The binder, a nanobody, covered a surface formed mainly by strands and loops of the IS66 family insertion sequence element accessory protein TnpB from a Polyangiaceae bacterium. Nothing was measured for binding: all structures and effects described here came from structure prediction.

Target sequence: MLDLFIPRQINKVLIYPKPISMRWGTTRLRSFCADTLGVEPQPDMAFLFTNKKQDTLLLYLVSEDGDQTLMKKLDRGAFMVPTAQPDGPPFVSVRRSALSKLFR

Starting nanobody: EVQLQASGGGFVQPGGSLRLSCAASGAISSLELAGWFRQAPGKEREFVSAIIWGGTEIHYYADSVKGRFTISRDNSKNTVYLQMNSLRAEDTATYYCAWGPDYSFSGDFKYWGQGTQVTVSS

Backbone model:
């Protein structure tokens, strides 16, 4: 069963449906969110990324005192990446209350 | 059920401005996403802009309209707007608004309006 810690202040998770390098640090992740996703990170949102195999999840979030990443590698199975709208925003936005439906 | 009414299109000269409106009615309380798409004759529908609420408001724009178009929302009127400035001939299209909930596996936009025509020509 997928178990991912998401801090209480997070209301929405923005999921990028294409793979990225799991070696990216917070500086690269912040600029990617702002420049490529077009979303300036805010304390009430988190960004979810995965690798090509979809067996590693990287959660990126900001707080008042800095940036954080949380990484989870699955022992078995893979994260099921949602499909973004063609020619729409390059991410899928999920409210916190719906996250359990993604990770079943 | 949700109904969307798009309006505000018209004829304008290059460099001019228009403001599109998309009013929503019906069972809209669970919707936290709206956006604009456009389709010119003989071309595929393309994304223009989106607004996501339900937390800090997120405004997203296609590269072709960044800096010229502004999406906004009036919660009291259940209406989303697209302010289009510095219009160009290539902005000529039928503009469609779409609304949706905050989540969907096949896309975020569930409800679509009928469209409003924008024509930019001298």
């Amino acid at each position: 069963m997928l178990d991912l810690f998401i801090p209480r202040q997070i209301n929405k998770v923005l999921i990028y449906p294409k793979p990225i390098s799991m070696r990216w640090g917070t500086t690269r992740l912040r600029s990617f969110c702002a420049d490529t996703l077009g979303v300036e990170p805010q304390p009430d949102m988190a960004f979810l990324f995965t690798n090509k195999k979809q067996d590693t999840l990287l959660l990126y979030l900001v707080s008042e005192d800095g940036d954080q990443t949380l990484m989870k590698k699955l022992d078995r199975g893979a994260f099921m990446v949602p499909t973004a709208q063609p020619d729409g925003p390059p991410f899928v936005s999920v409210r916190r209350s719906a996250l359990s439906k993604l990770f079943r | 059920e949700v109904q969307l009414q798009a309006s505000g299109g018209g004829f304008v000269q290059p460099g001019g401005s228009l403001r599109l409106s998309c009013a929503a009615s019906g069972a809209i309380s669970s919707l936290e996403l709206a956006g604009w798409f456009r389709q010119a004759p003989g071309k595929e529908r393309e994304f223009v802009s989106a607004i996501i609420w339900g937390g800090t408001e997120i405004h997203y724009y296609a590269d072709s309209v960044k800096g010229r178009f502004t999406i906004s929302r009036d919660n009291s009127k259940n209406t989303v707007y697209l302010q289009m400035n510095s219009l160009r001939a290539e902005d000529t299209a039928t503009y469609y608004c779409a609304w949706g909930p905050d989540y969907s596996f096949s896309g975020d936009f569930k409800y679509w309006g009928q469209g409003t025509q924008v024509t930019v020509s001298s």

Residues were numbered sequentially along each chain, without an antibody scheme. Initially, CDR2 lay against target L14, V39 and M45, framework F47 and Y60 met the target loop around P89, and acidic residues in CDR1 and CDR3 paired with target K12 and R95. Each variant was compared with the parent sequence, the best design up to that point.

## Variant 1

In I58->Y/D102->Y/G107->A/F109->L, I58 had rested against target L14, V39 and M45, D102 had formed salt bridges with target K12 and R95, and the other two had grazed target Q85. Affinity was expected to fall sharply. No reliable pose emerged; crowding at 58 and lost charge at 102 were plausible causes.

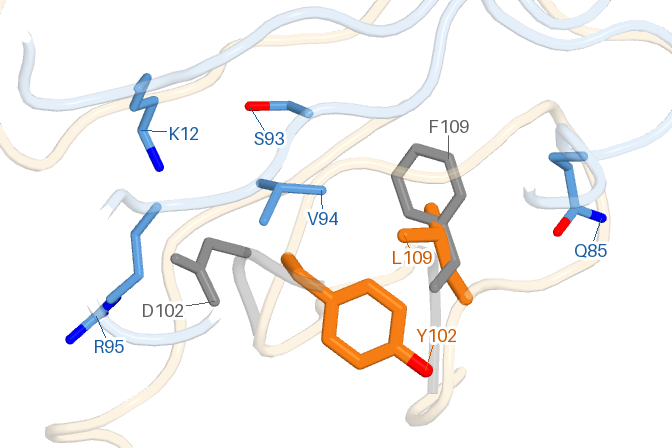
D102->Y/F109->L overlaid on the parent pose near target K12, Q85 and R95, with old side chains gray, new ones orange and target residues blue. In every panel, a dashed line is a polar contact in that particular model; a bond that most other predictions lack is treated as absent in the text.

## Variant 2

I58->V/D102->S shortened the same hydrophobic contact and neutralized the same acid. The pair was expected to reduce affinity. V58 reached only target V39, while S102 exchanged both salt bridges for a backbone hydrogen bond with target V94, probably insufficient compensation.

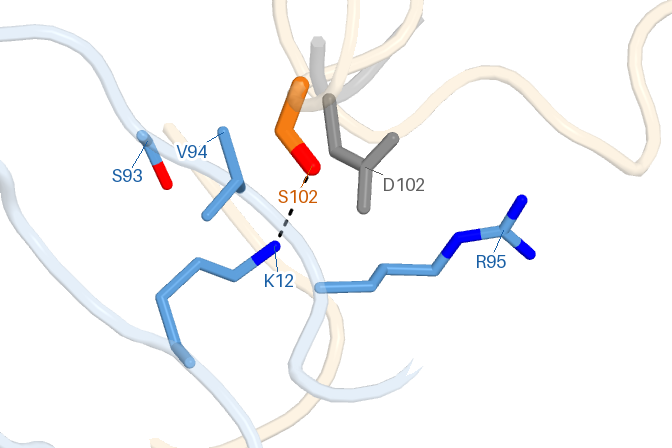
D102->S beside target K12, V94 and R95.

## Variant 3

A50->L/G54->K/G55->P/T56->Q altered CDR2, where T56 had touched target Q42 and hydrogen-bonded to target D44; the others had made marginal contacts. The expected result was reduced affinity. The complex could not be modelled with confidence, perhaps because proline and larger side chains distorted a glycine-rich loop.

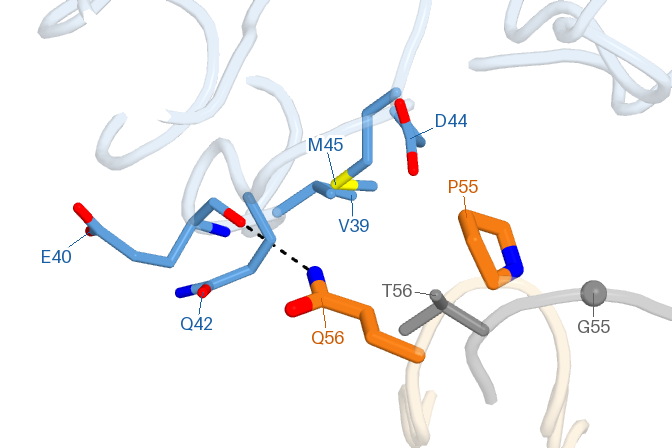
G55->P/T56->Q near target Q42, D44 and M45.

## Variant 4

G54->F/T56->S/F105->V/F109->Y replaced T56, two peripheral residues, and F105, whose backbone had bonded to target T83. Expected affinity was essentially unchanged, and the parent stayed. F54 met target N11 and R95, and S56 preserved the bonds to target D44. Losses may have offset gains: V105 disengaged, and binder E32 and I52 lost contact with target K12.

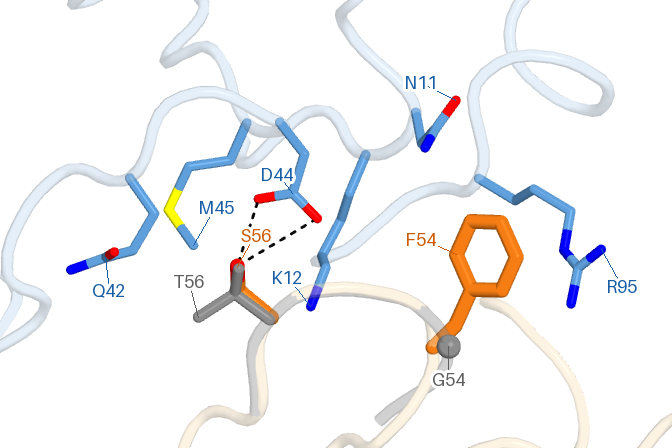
G54->F/T56->S near target N11, K12, D44 and R95.

## Variant 5

Of the residues replaced in L31->I/D102->E/S104->G/F109->Y, only the salt-bridging D102 had engaged the target substantially. This combination was expected to enhance affinity and became the parent sequence. E102 merely brushed target R95, but binder F105 settled against target V92 and V94, and binder S106 bonded to the backbone of target S93. Glycine's flexibility may have let CDR3 resettle, although no mutation was tested alone.

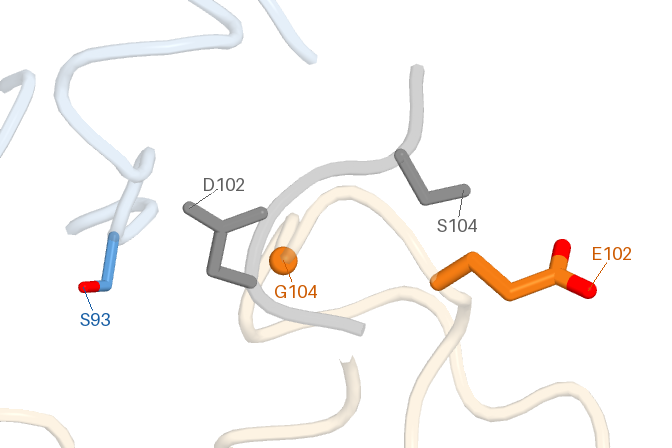
D102->E/S104->G near target S93, with the old binder overlaid on the new pose.

## Variant 6

I52->S/G104->Y/F105->W/S106->L changed the new glycine and three contact residues: I52 had touched target K12, F91 and S93, F105 target V92, V94 and L102, and S106 the target backbone at F91 and S93. A large reduction in affinity was expected. No convincing pose remained, suggesting that the enlarged CDR3 no longer fitted along the strand.

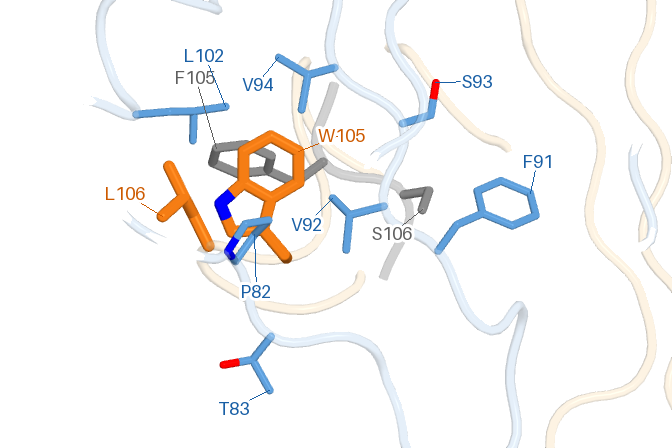
F105->W/S106->L overlaid on the parent pose near target V92, S93, V94 and L102.

## Variant 7

Before S30->R/G54->K/S106->A, the backbone of S30 had bonded to target R95, G54 had skimmed target N11 and K12, and S106 had bonded to the strand. These mutations were expected to reduce affinity. K54 gained a backbone bond to target K12, but R30 brought positive charge near target R95 and A106 lost serine's hydrogen bonds, both probably unfavorable.

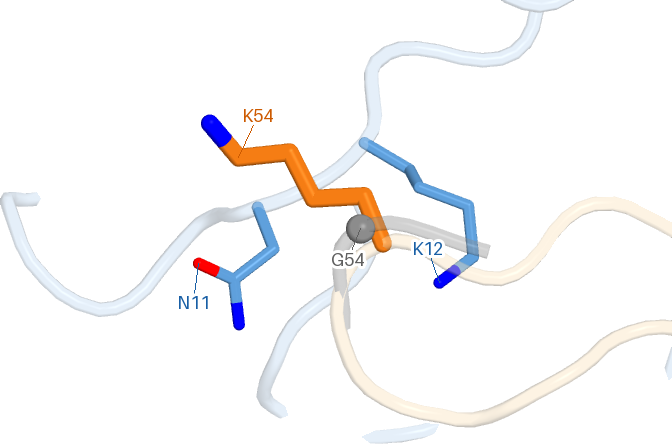
G54->K beside target N11 and K12.

## Variant 8

E32->Y/G107->N replaced a glutamate by then only grazing target R95 and a glycine whose backbone had bonded to target Q85. Enhanced affinity was expected, and both mutations were carried forward. Y32 lay against target R95, as aromatic rings often do with arginine, and N107 bonded to the backbone of target F91. These gains apparently outweighed the contacts that binder F105 and S106 lost with target V92 and S93, respectively.

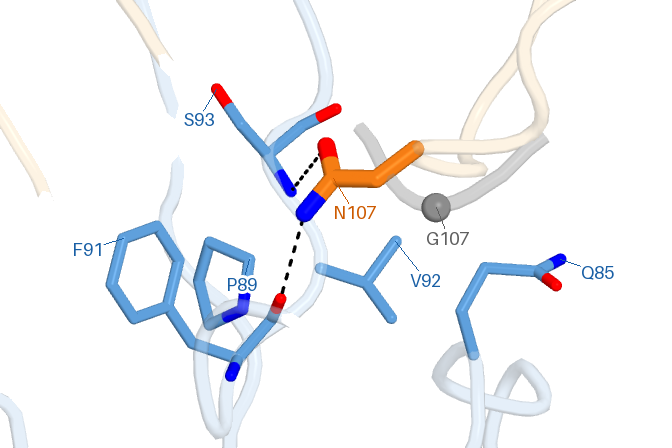
G107->N near target Q85, F91 and S93.

## Variant 9

A50->W/T56->Y introduced aromatics where A50 had lightly met target P89, and T56 had touched target Q42 and M45 and bonded to target K12 and D44. The change was expected to reduce affinity greatly. The binder could not be placed reliably, possibly for lack of room at either position.

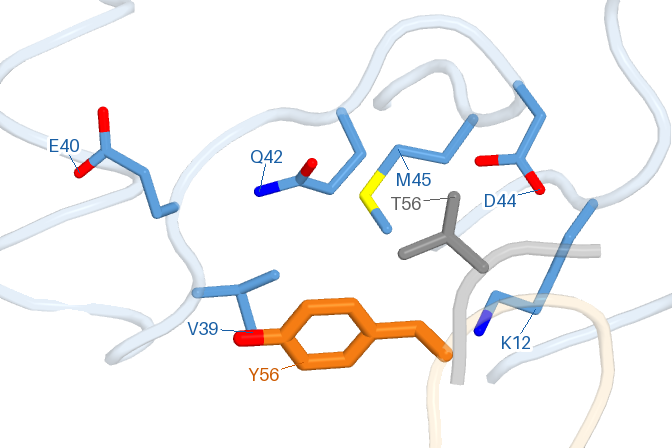
T56->Y near target K12, Q42, D44 and M45.

## Variant 10

S30->D/T56->S/K110->R revisited T56, along with S30, at the edge of target R95, and K110, which had no lasting contact. Together they were expected to enhance affinity, giving a new parent sequence. S56 retained threonine's hydrogen bonds, and in a shifted pose binder E102 formed a salt bridge with target R95 while binder Y103 reached target Q85. The gain may therefore have been indirect, since the mutated residues added no contacts themselves.

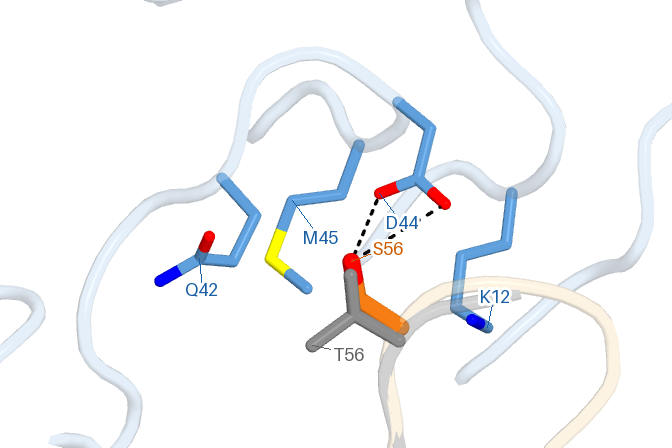
T56->S near target K12, Q42 and D44.

## Variant 11

E102->Y/S106->Y replaced the acid paired with target R95 and a serine now just brushing target Q85. Expected affinity dropped steeply. Y102 lay along target S93 to R95 and Y106 touched target T83, but these contacts seemingly could not replace the salt bridge or the lost bond from binder Y103 to the backbone of target P89.

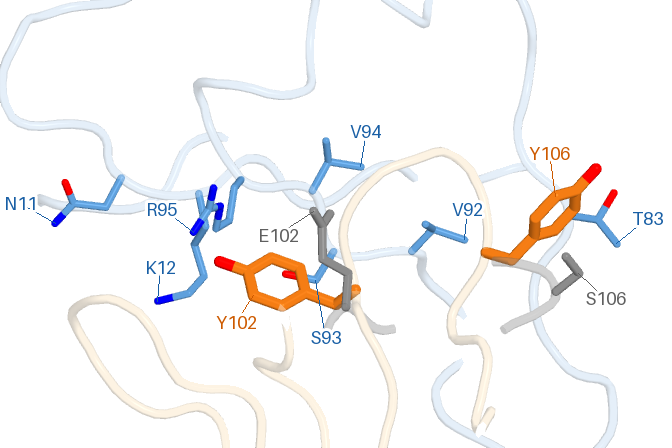
E102->Y/S106->Y near target T83, S93, V94 and R95.

## Variant 12

In Y32->L/W53->F/P101->D, Y32 had rested on target R95, while W53 and P101 had grazed target K12 and R95, respectively. The variant was expected to reduce affinity. L32 still touched the arginine, but the pose moved and binder E102 lost its salt bridge, a possible cause of the decline.

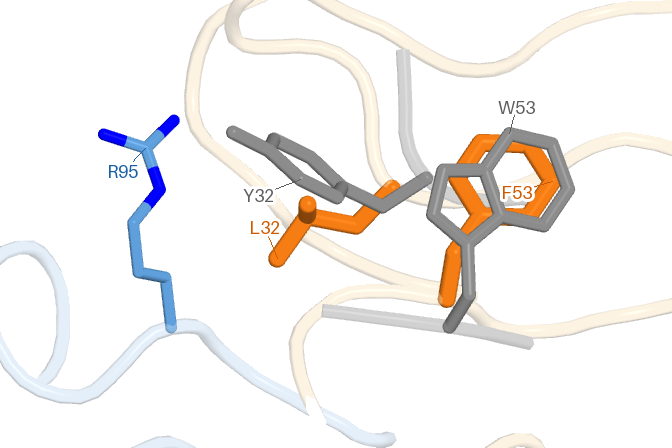
Y32->L/W53->F near target R95.

## Variant 13

S56->F/E102->W put rings in place of the polar partners of target D44 and R95. A severe loss of affinity was expected. No dependable complex was predicted, consistent with the removal of two polar anchors.

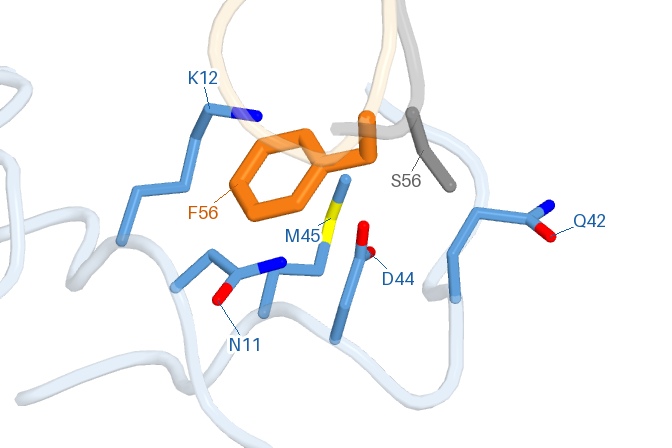
S56->F overlaid on the parent pose near target K12, Q42 and D44.

## Variant 14

G54->D/S56->R/I58->V/E102->L changed those two positions, the hydrophobic I58, and G54, whose backbone had bonded to target K12. This set was expected to reduce affinity markedly. The pose was too uncertain to interpret, leaving the contribution of each mutation unresolved.

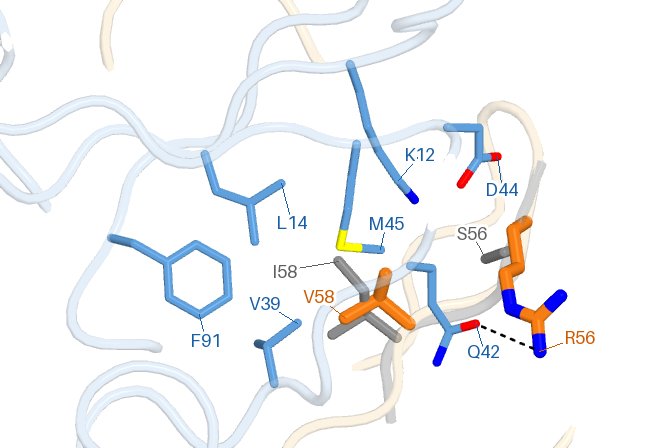
S56->R/I58->V near target L14, V39, D44 and M45.

## Variant 15

S56->A/I58->E/G104->A/F105->W altered the partner of target D44, the residue against target L14, V39 and M45, a lightly contacting glycine, and F105, then against target V92 and V94. Much lower affinity was expected. No credible pose was found; losing a hydroxyl and placing charge in a hydrophobic patch could both have contributed.

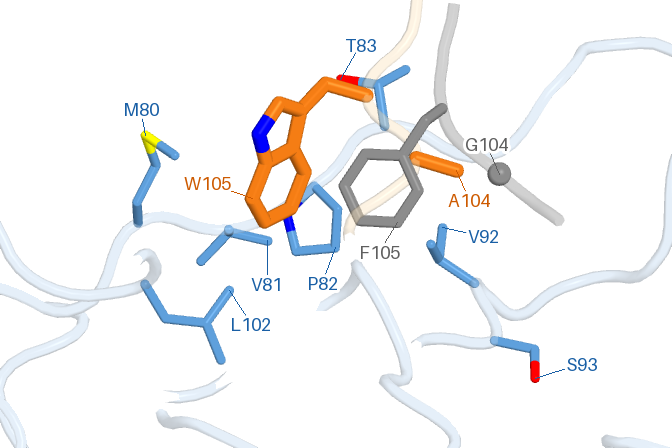
G104->A/F105->W near target T83, V92 and L102.

## Variant 16

E102->L/Y103->S removed the acid and a tyrosine that had touched target Q85, G88, P89 and F91 and bonded to the target backbone at P89 and S93. The pair was expected to reduce affinity drastically. In a displaced pose, L102 met target S93 and S103 only skimmed target A98 and K101, suggesting that the original pair had held CDR3 in position.

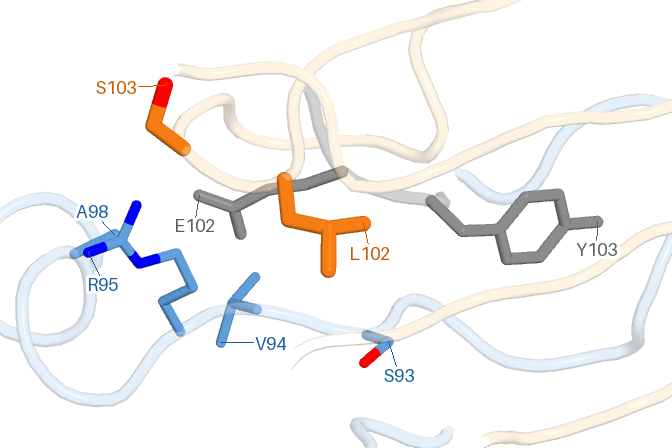
E102->L/Y103->S near target S93, R95 and A98, with the old binder overlaid on the new pose.

## The resulting interface

Variant 10, which also carried the mutations of variants 5 and 8, was the best design. Its interface was modelled confidently, and its expected affinity far exceeded that of the starting nanobody.

Final sequence: EVQLQASGGGFVQPGGSLRLSCAASGAISDIYLAGWFRQAPGKEREFVSAIIWGGSEIHYYADSVKGRFTISRDNSKNTVYLQMNSLRAEDTATYYCAWGPEYGFSNDYRYWGQGTQVTVSS

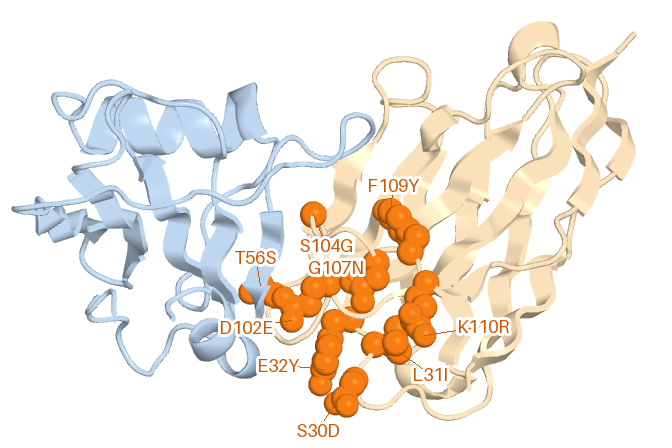
The final complex, with the target pale blue, the binder pale orange and side chains differing from the start as orange spheres.

Because mutations always came in groups, individual preferences remained inferences. Around target R95, the predictions favored an acid at binder position 102 and tyrosine at 32. In CDR2, they favored serine or threonine at 56 for target D44, and isoleucine at 58 for target L14, V39 and M45. Aromatic binder residues carried much of the remainder: F47, Y60 and Y103 around target P89, and F105, following a flexible G104, against target V92 and V94. The changes to avoid, on these predictions, were neutral residues at 102, bulk at 50 or 56, any replacement of I58, loss of the Y103 ring, tryptophan at 105, and positive charge beside target R95.